# Designing a minibinder against a bacterial SGNH hydrolase-type protein

The target was a bacterial protein containing an SGNH hydrolase-type esterase domain, and the sequence used may cover only one domain of it.

Target sequence: MKDDHPSPDTATGSPVLFLALGDSYTVGEGVAPEACWPHQVAGRLRAEGWPLAPPVILARTGWSTADLLAALPTVPAGPYDLVSVLIGVNDQYRGGTPAAYRPALSALLEQAVARAGGEPGRVVVISIPDWSRTPFATGRDRRRVAAAIAAFNRVNRAEAARCGAAYVDITPLTSRRAGDPAFLAPDGLHPSGRHYAEWAQLILPTARSVLT

The starting design was a helical minibinder of 67 residues: SKTERYALLDAEYFIFKAQGDAKKYGLTKKEALRIILEELKEDVETFNGPQGDRYRIVIKILEKLLS

Structure prediction before any mutation:
């Protein structure tokens, strides 16, 4: 058995800083902020002994990648120990193409890495949810929506790999839950707190690894 | 315009949200939409630039719908 890996410092030293970048799926549209996945991940890391400060959330319902990039100067520069990026679903919803999305995402990831002290290994790109089977998608071509989401997520995965960031694929889980009201907020589109707990469970091992 | 097209899509979402909120809070759809509209009006005061321009159009669309 290998020697113990370094545990988080439980002394009154420097707090661990987490910047969460995104849109409605990061700010927690339809639930209390504490029920959204960034706060749930932070809470679980604190329970493991990491001295996490409250997450800095830069996210708003309806934000495209360009909207998020333009808003970045409004938060402290960092450096952050963990930076998450969950964006692109509104680019897709508005009819953007993967080809147009890629350079916008690349520019955002450059800034995320800068906020992470120039260390791409501190950055986690999270796949966008597949909303094609939610009640919000009623009357739409669900297969076309699902295919577009998959195409955007191929860009997300490729760009994470290119810049050296970690990648978490939440999308299959979101597909499995899309039709179950217990896993949706009242708007019939966004996750409930219970569903965000499942996102947090998927994200947590990668977030822990980034910090170790 | 591109900004107007995006605003129409945003308005579509807020109309859908109002249906869910109406169910959750025991409101009519119009009552739920009026509450959303008032929240948007407060939020837009904190936005500048193209995002603010887009949300101002959303507000006008929703006001017209409720008139």

The target's site combined helical residues, including Asp67, Tyr93, Arg94 and Phe136, with loop residues such as Glu29, Arg60 to Trp63 and Pro186 to His190. The binder's first helix lay across the aromatic residues Tyr93 and Phe136 and reached Glu29 and Asp187. A binder loop and the third helix faced the target's Arg60, Trp63 and Asp67.

All structures and changes in binding described here were computed, and none was measured. Each step mutated the working design, meaning the best one so far, and was compared with it.

## Step 1: Leu9 to Ala and Lys17 to Glu

This pair was predicted to diminish binding and was dropped. In the first helix, Leu9 had rested against the target's Tyr93 and Arg94, while Lys17 had formed a salt bridge with the target's Glu29 and touched Asp187. The variant could not be placed reliably on the target. Alanine offers less packing surface, and glutamate would bring negative charge toward acidic residues, so either mutation could have contributed.

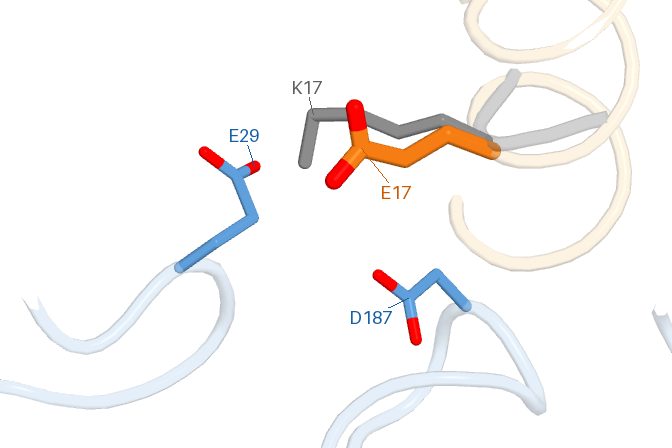
Lys17 to Glu, overlaid on the earlier pose near the target's Glu29 and Asp187, with the old side chain gray, the new one orange and target residues blue. The close-ups each come from a single predicted structure, whose polar contacts are dashed; the description keeps to bonds found in a majority of the models.

## Step 2: Lys17 to Ala

Computed binding went down, and lysine stayed. Again there was no dependable model of the complex. Alanine cannot pair with the target's Glu29, so this single mutation suggested that the acidic patch needed a positive partner, beyond simply being spared a negative one.

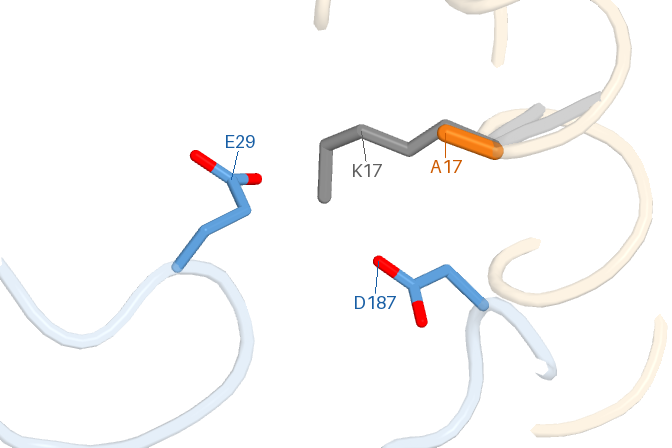
Lys17 to Ala, overlaid on the earlier pose beside the target's Glu29 and Asp187.

## Step 3: Asp10 to Glu and Arg54 to Asn

The variant was a poorer predicted binder and was set aside. Asp10 had formed a salt bridge with the target's Arg94. Arg54, in the third helix, had formed one with the target's Asp67, despite lying near the like charge of Arg94. Glutamate keeps the negative charge but lengthens its reach, while asparagine gives up the positive charge altogether. With the binding pose uncertain, neither could be singled out.

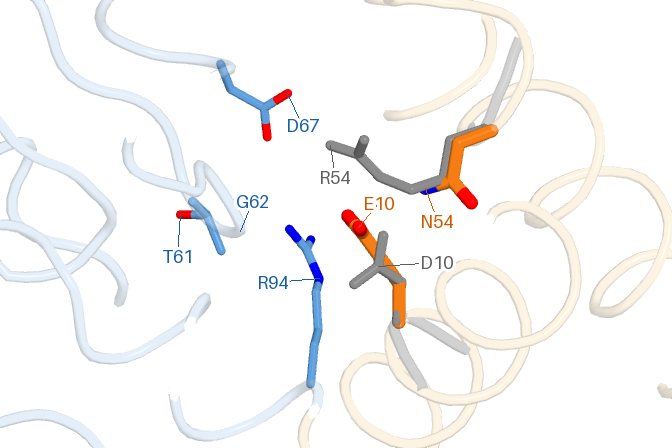
Arg54 to Asn and Asp10 to Glu, overlaid on the earlier pose with the target's Thr61, Gly62, Asp67 and Arg94.

## Step 4: Leu9 to Tyr and Lys24 to Ile

Predicted binding fell, so neither mutation was kept. Leu9 had fitted against the target's Tyr93 and Arg94, and Lys24 had leaned on the target's Pro186. No trustworthy pose emerged. Tyrosine may have been too bulky where alanine may have been too small, but both were tested alongside another mutation.

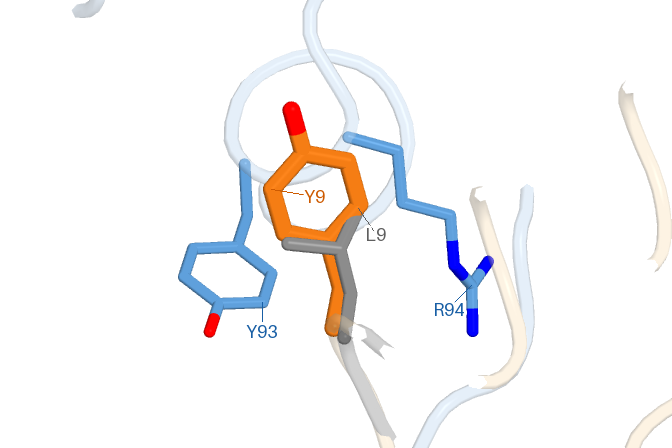
Leu9 to Tyr with the target's Tyr93 and Arg94.

## Step 5: Phe47 to Asn and Tyr55 to Lys

Computed binding was essentially unchanged, and the working design stood. Phe47, in the binder's loop, had packed against the target's Arg60 and Trp63, whereas asparagine only grazed Arg60. Tyr55 had hydrogen-bonded to the backbone of the target's Thr61, and lysine instead put positive charge near Arg60. Meanwhile the binder's Asp43 gained a salt bridge with Arg60, and its Gln51 a hydrogen bond to Trp63. Gains and losses may have cancelled.

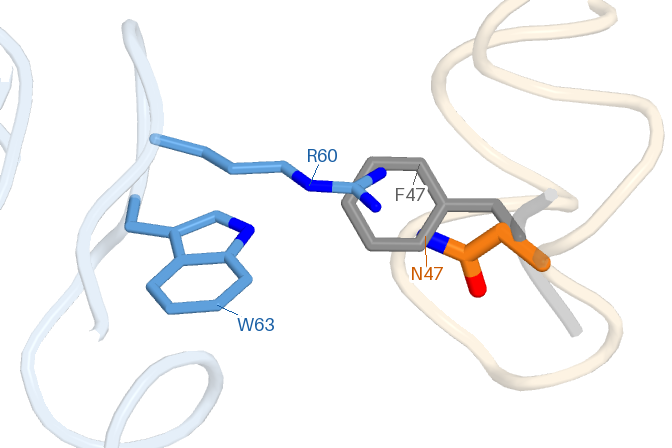
Phe47 to Asn beside the target's Arg60 and Trp63.

## Step 6: Tyr55 to Asn

This mutation was predicted to boost binding and entered the working design. Asn55 gave up the hydrogen bond to the target's Thr61 and made no lasting contact of its own, but the salt bridge between the binder's Asp43 and the target's Arg60 appeared again. Both replacements of Tyr55 had now come with that bridge. Removing the ring may have let this region settle differently, with asparagine avoiding the repulsion that lysine brought.

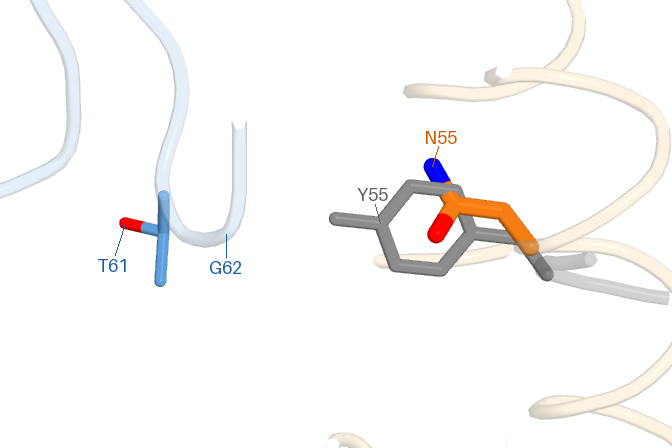
Tyr55 to Asn near the target's Thr61 and Gly62.

## Step 7: Tyr6 to Asp and Asp21 to Tyr

Computed binding went up sharply, and both mutations were carried forward. Asp6 lay against the target's Arg94 as tyrosine had, now offering a complementary charge, although no salt bridge was seen. Asp21 had made no stable contact, whereas Tyr21 packed on the target's Pro186 and Asp187. Aromatic rings sit well against proline, and the swap also removed an acid from near Asp187.

Elsewhere, the binder's Tyr13 gained packing on Asp187, and its Gln51 formed hydrogen bonds to the target's Arg60 and the Thr61 backbone. How the credit divided between the two mutations was unresolved.

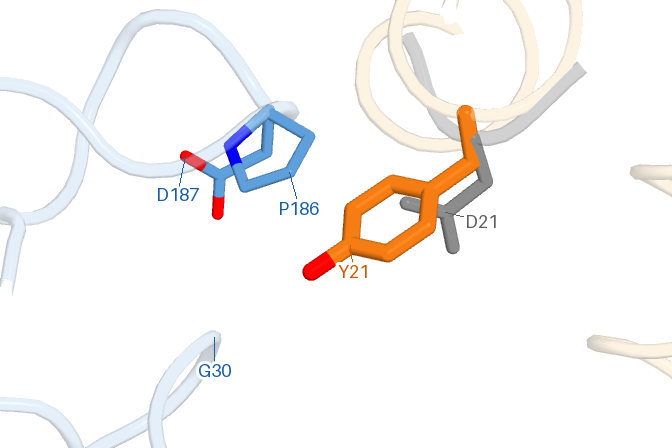
Asp21 to Tyr with the target's Gly30, Pro186 and Asp187.

## Step 8: Asp10 to Pro and Phe16 to Trp

The result was a much poorer predicted binder, which was discarded. Asp10 had paired with the target's Arg94, and Phe16 had nestled among the target's Pro135, Phe136, Asp187 and Gly188. The variant had no reliable pose. Proline removes the charge and tends to disrupt a helix, while tryptophan may have overfilled the space, so either was a plausible cause.

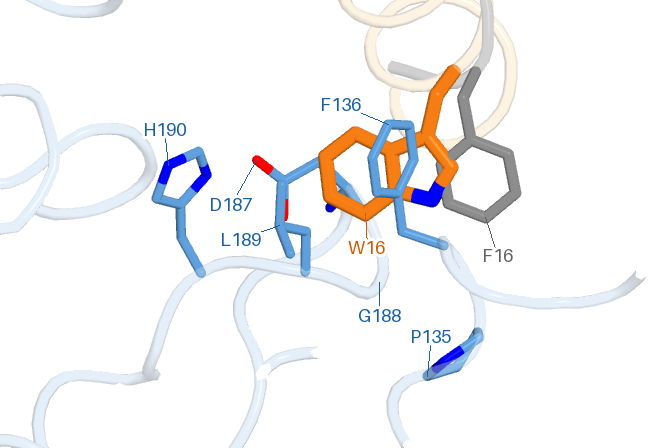
Phe16 to Trp, overlaid on the earlier pose among the target's Pro135, Phe136, Asp187, Gly188, Leu189 and His190.

## Step 9: Gln19 to Lys and Phe47 to Thr

Predicted binding held about level, and the pair was not adopted. Position 19 in the first helix made no consistent contact with either side chain. Thr47 traded phenylalanine's packing on the target's Arg60 and Trp63 for a hydrogen bond to Arg60, and the binder's Asp43 lost its salt bridge. This edge of the interface appeared to accept different ways of engaging the arginine.

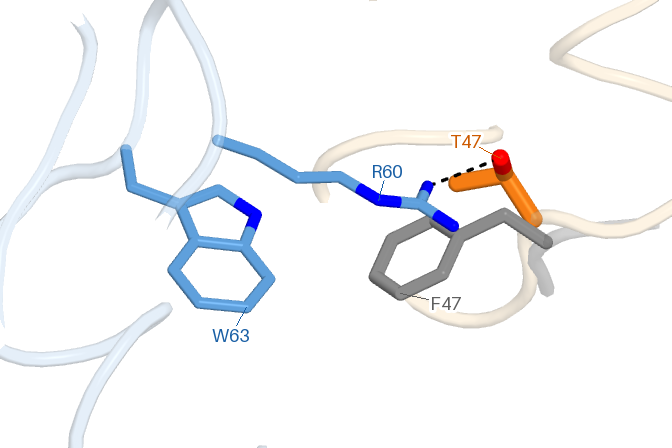
Phe47 to Thr beside the target's Arg60 and Trp63.

## Step 10: Asp6 to Leu and Lys24 to Arg

Together these were predicted to diminish binding greatly, and both were rejected. Leu6 still touched the target's Arg94, and Arg24 still touched the target's Pro186. However, the binder's Tyr21 lost contact with Asp187, and its Gln51 exchanged hydrogen bonds to the target's Arg60 and Thr61 for contacts with Gly62 and Arg94. Losing negative charge beside Arg94 may have mattered, but the mutations were not separated.

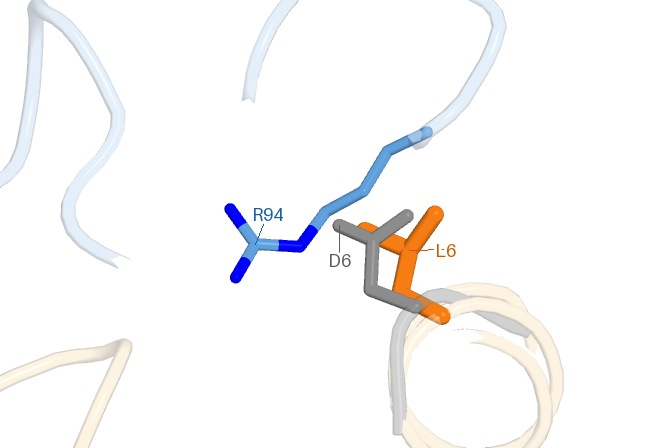
Asp6 to Leu against the target's Arg94.

## Step 11: Lys17 to His

Computed binding dropped steeply, so lysine was retained. Histidine touched the target's Glu29 and Asp187 and hydrogen-bonded to the latter, but the salt bridge with Glu29 was gone, as was the packing of the binder's Tyr13 on Asp187. Histidine is shorter and mostly uncharged at neutral pH. Along with alanine and glutamate, it pointed to a need for positive charge here.

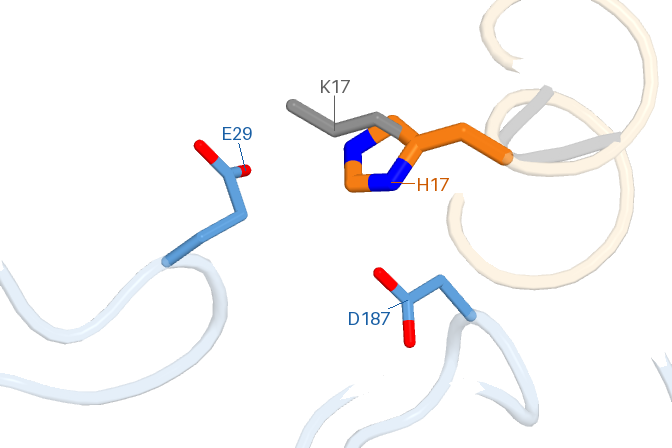
Lys17 to His with the target's Glu29 and Asp187.

## Step 12: Leu8 to Ala and Gln51 to Gly

This variant was a better predicted binder and became the working design. Position 8 had no steady role at the interface before or after. Gln51 had hydrogen-bonded to the target's Arg60, Trp63 and Thr61 backbone, while glycine merely brushed Asp67. The neighbouring binder residue Pro50, though, gained a backbone hydrogen bond to Trp63 and packed on the target's Asp67 and Ala70. Glycine may have let the loop seat more closely, although an indirect contribution from Ala8 remained possible.

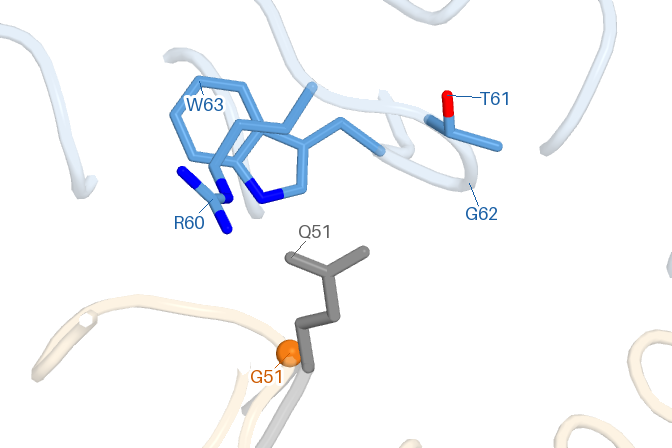
Gln51 to Gly near the target's Arg60, Thr61, Gly62 and Trp63.

## Step 13: Pro50 to Ser and Arg54 to Trp

Predicted binding suffered a large loss, and the working design was left alone. Pro50 had bonded through its backbone to the target's Trp63 and covered Asp67, Ala70 and Ala71, but serine scarcely reached Trp63. Arg54 had held a salt bridge with the target's Asp67, a hydrogen bond to the Gly62 backbone and packing on Arg94. Tryptophan only skimmed Gly62 and Arg94. Any relief from like-charge repulsion was apparently outweighed by the losses at these positions.

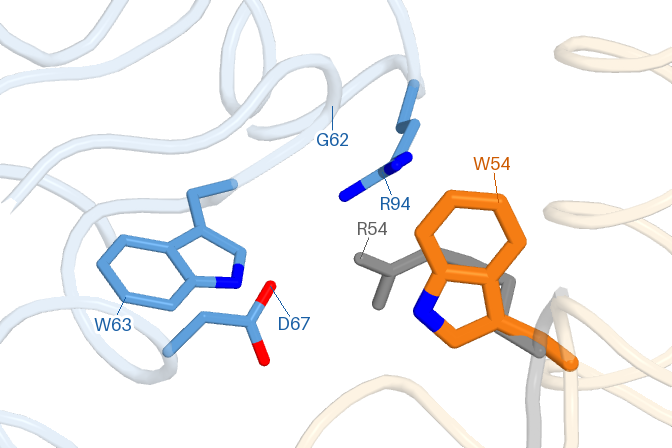
Arg54 to Trp among the target's Gly62, Trp63, Asp67 and Arg94.

## Step 14: Asp43 to Glu and Phe47 to Thr

There was no appreciable change in computed binding, and neither mutation was taken up. In the second helix, Glu43 preserved aspartate's salt bridge with the target's Arg60. Thr47 touched and hydrogen-bonded to Arg60 but gave up phenylalanine's contact with the target's Trp63. Once more, this region seemed tolerant.

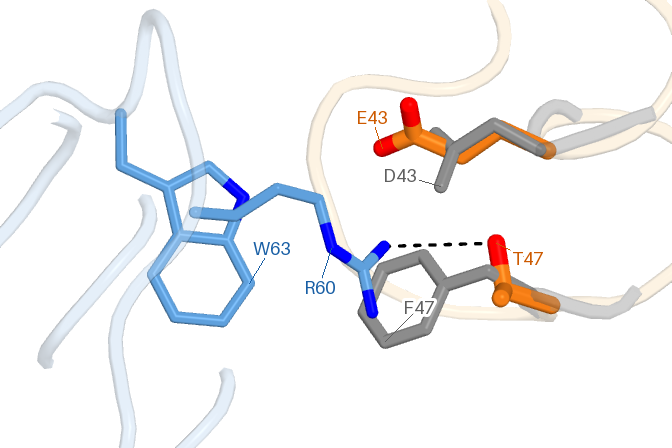
Phe47 to Thr and Asp43 to Glu with the target's Arg60 and Trp63.

## Step 15: Asp6 to Leu and Lys24 to Thr

Computed binding went down, and the pair was dropped. Leu6 and Thr24 kept their predecessors' contacts with the target's Arg94 and Pro186, respectively, so the contacts did not explain the decline. Both variants carrying Leu6 had fared worse, consistent with a preference for aspartate, but both also replaced Lys24.

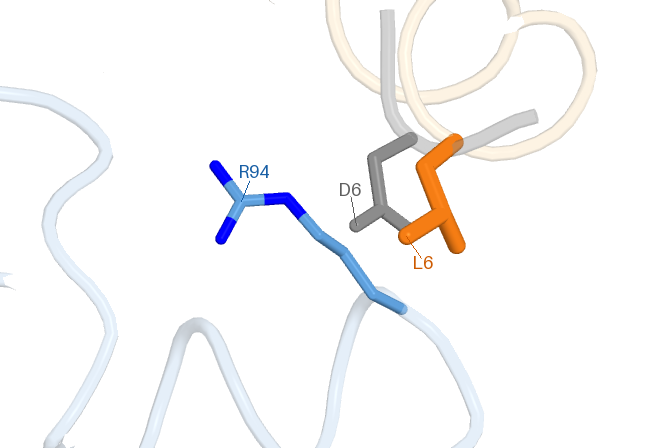
Asp6 to Leu beside the target's Arg94.

## The final design and the target's preferences

The best design came from step 12 and carried Tyr6 to Asp, Leu8 to Ala, Asp21 to Tyr, Gln51 to Gly and Tyr55 to Asn. It was a far better predicted binder than the start, with a confidently modelled interface.

Final sequence: SKTERDAALDAEYFIFKAQGYAKKYGLTKKEALRIILEELKEDVETFNGPGGDRNRIVIKILEKLLS

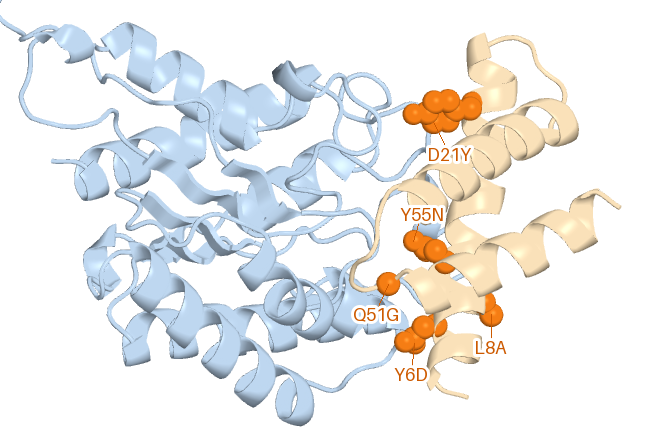
The final complex, with the target pale blue, the binder pale orange and the side chains that differ from the start as orange spheres.

The predictions favored a first helix with matched charges and well-fitted rings. The clearest case was the binder's Lys17, facing the target's Glu29 and Asp187. The binder's Asp6 and Asp10 met Arg94, and its Glu12 paired with Arg140. Leu9 packed on the target's Tyr93, Tyr13 and Phe16 covered Phe136 and the loop around Asp187, and Tyr21 and Lys24 lay on Pro186. Tyr13 and Glu12 were never varied, and the others, apart from Lys17, changed only in pairs.

Across the rest of the site, the predictions favored a small neutral residue at binder position 55, Pro50 followed by glycine against the target's Trp63 and Ala70, and Arg54 paired with the target's Asp67. Binder positions 43 and 47 accepted alternatives around Arg60. The change most clearly to avoid was removing the positive charge at 17. Paired mutations also argued against leucine at 6, proline at 10, larger rings at 9 or 16, and giving up Pro50 and Arg54.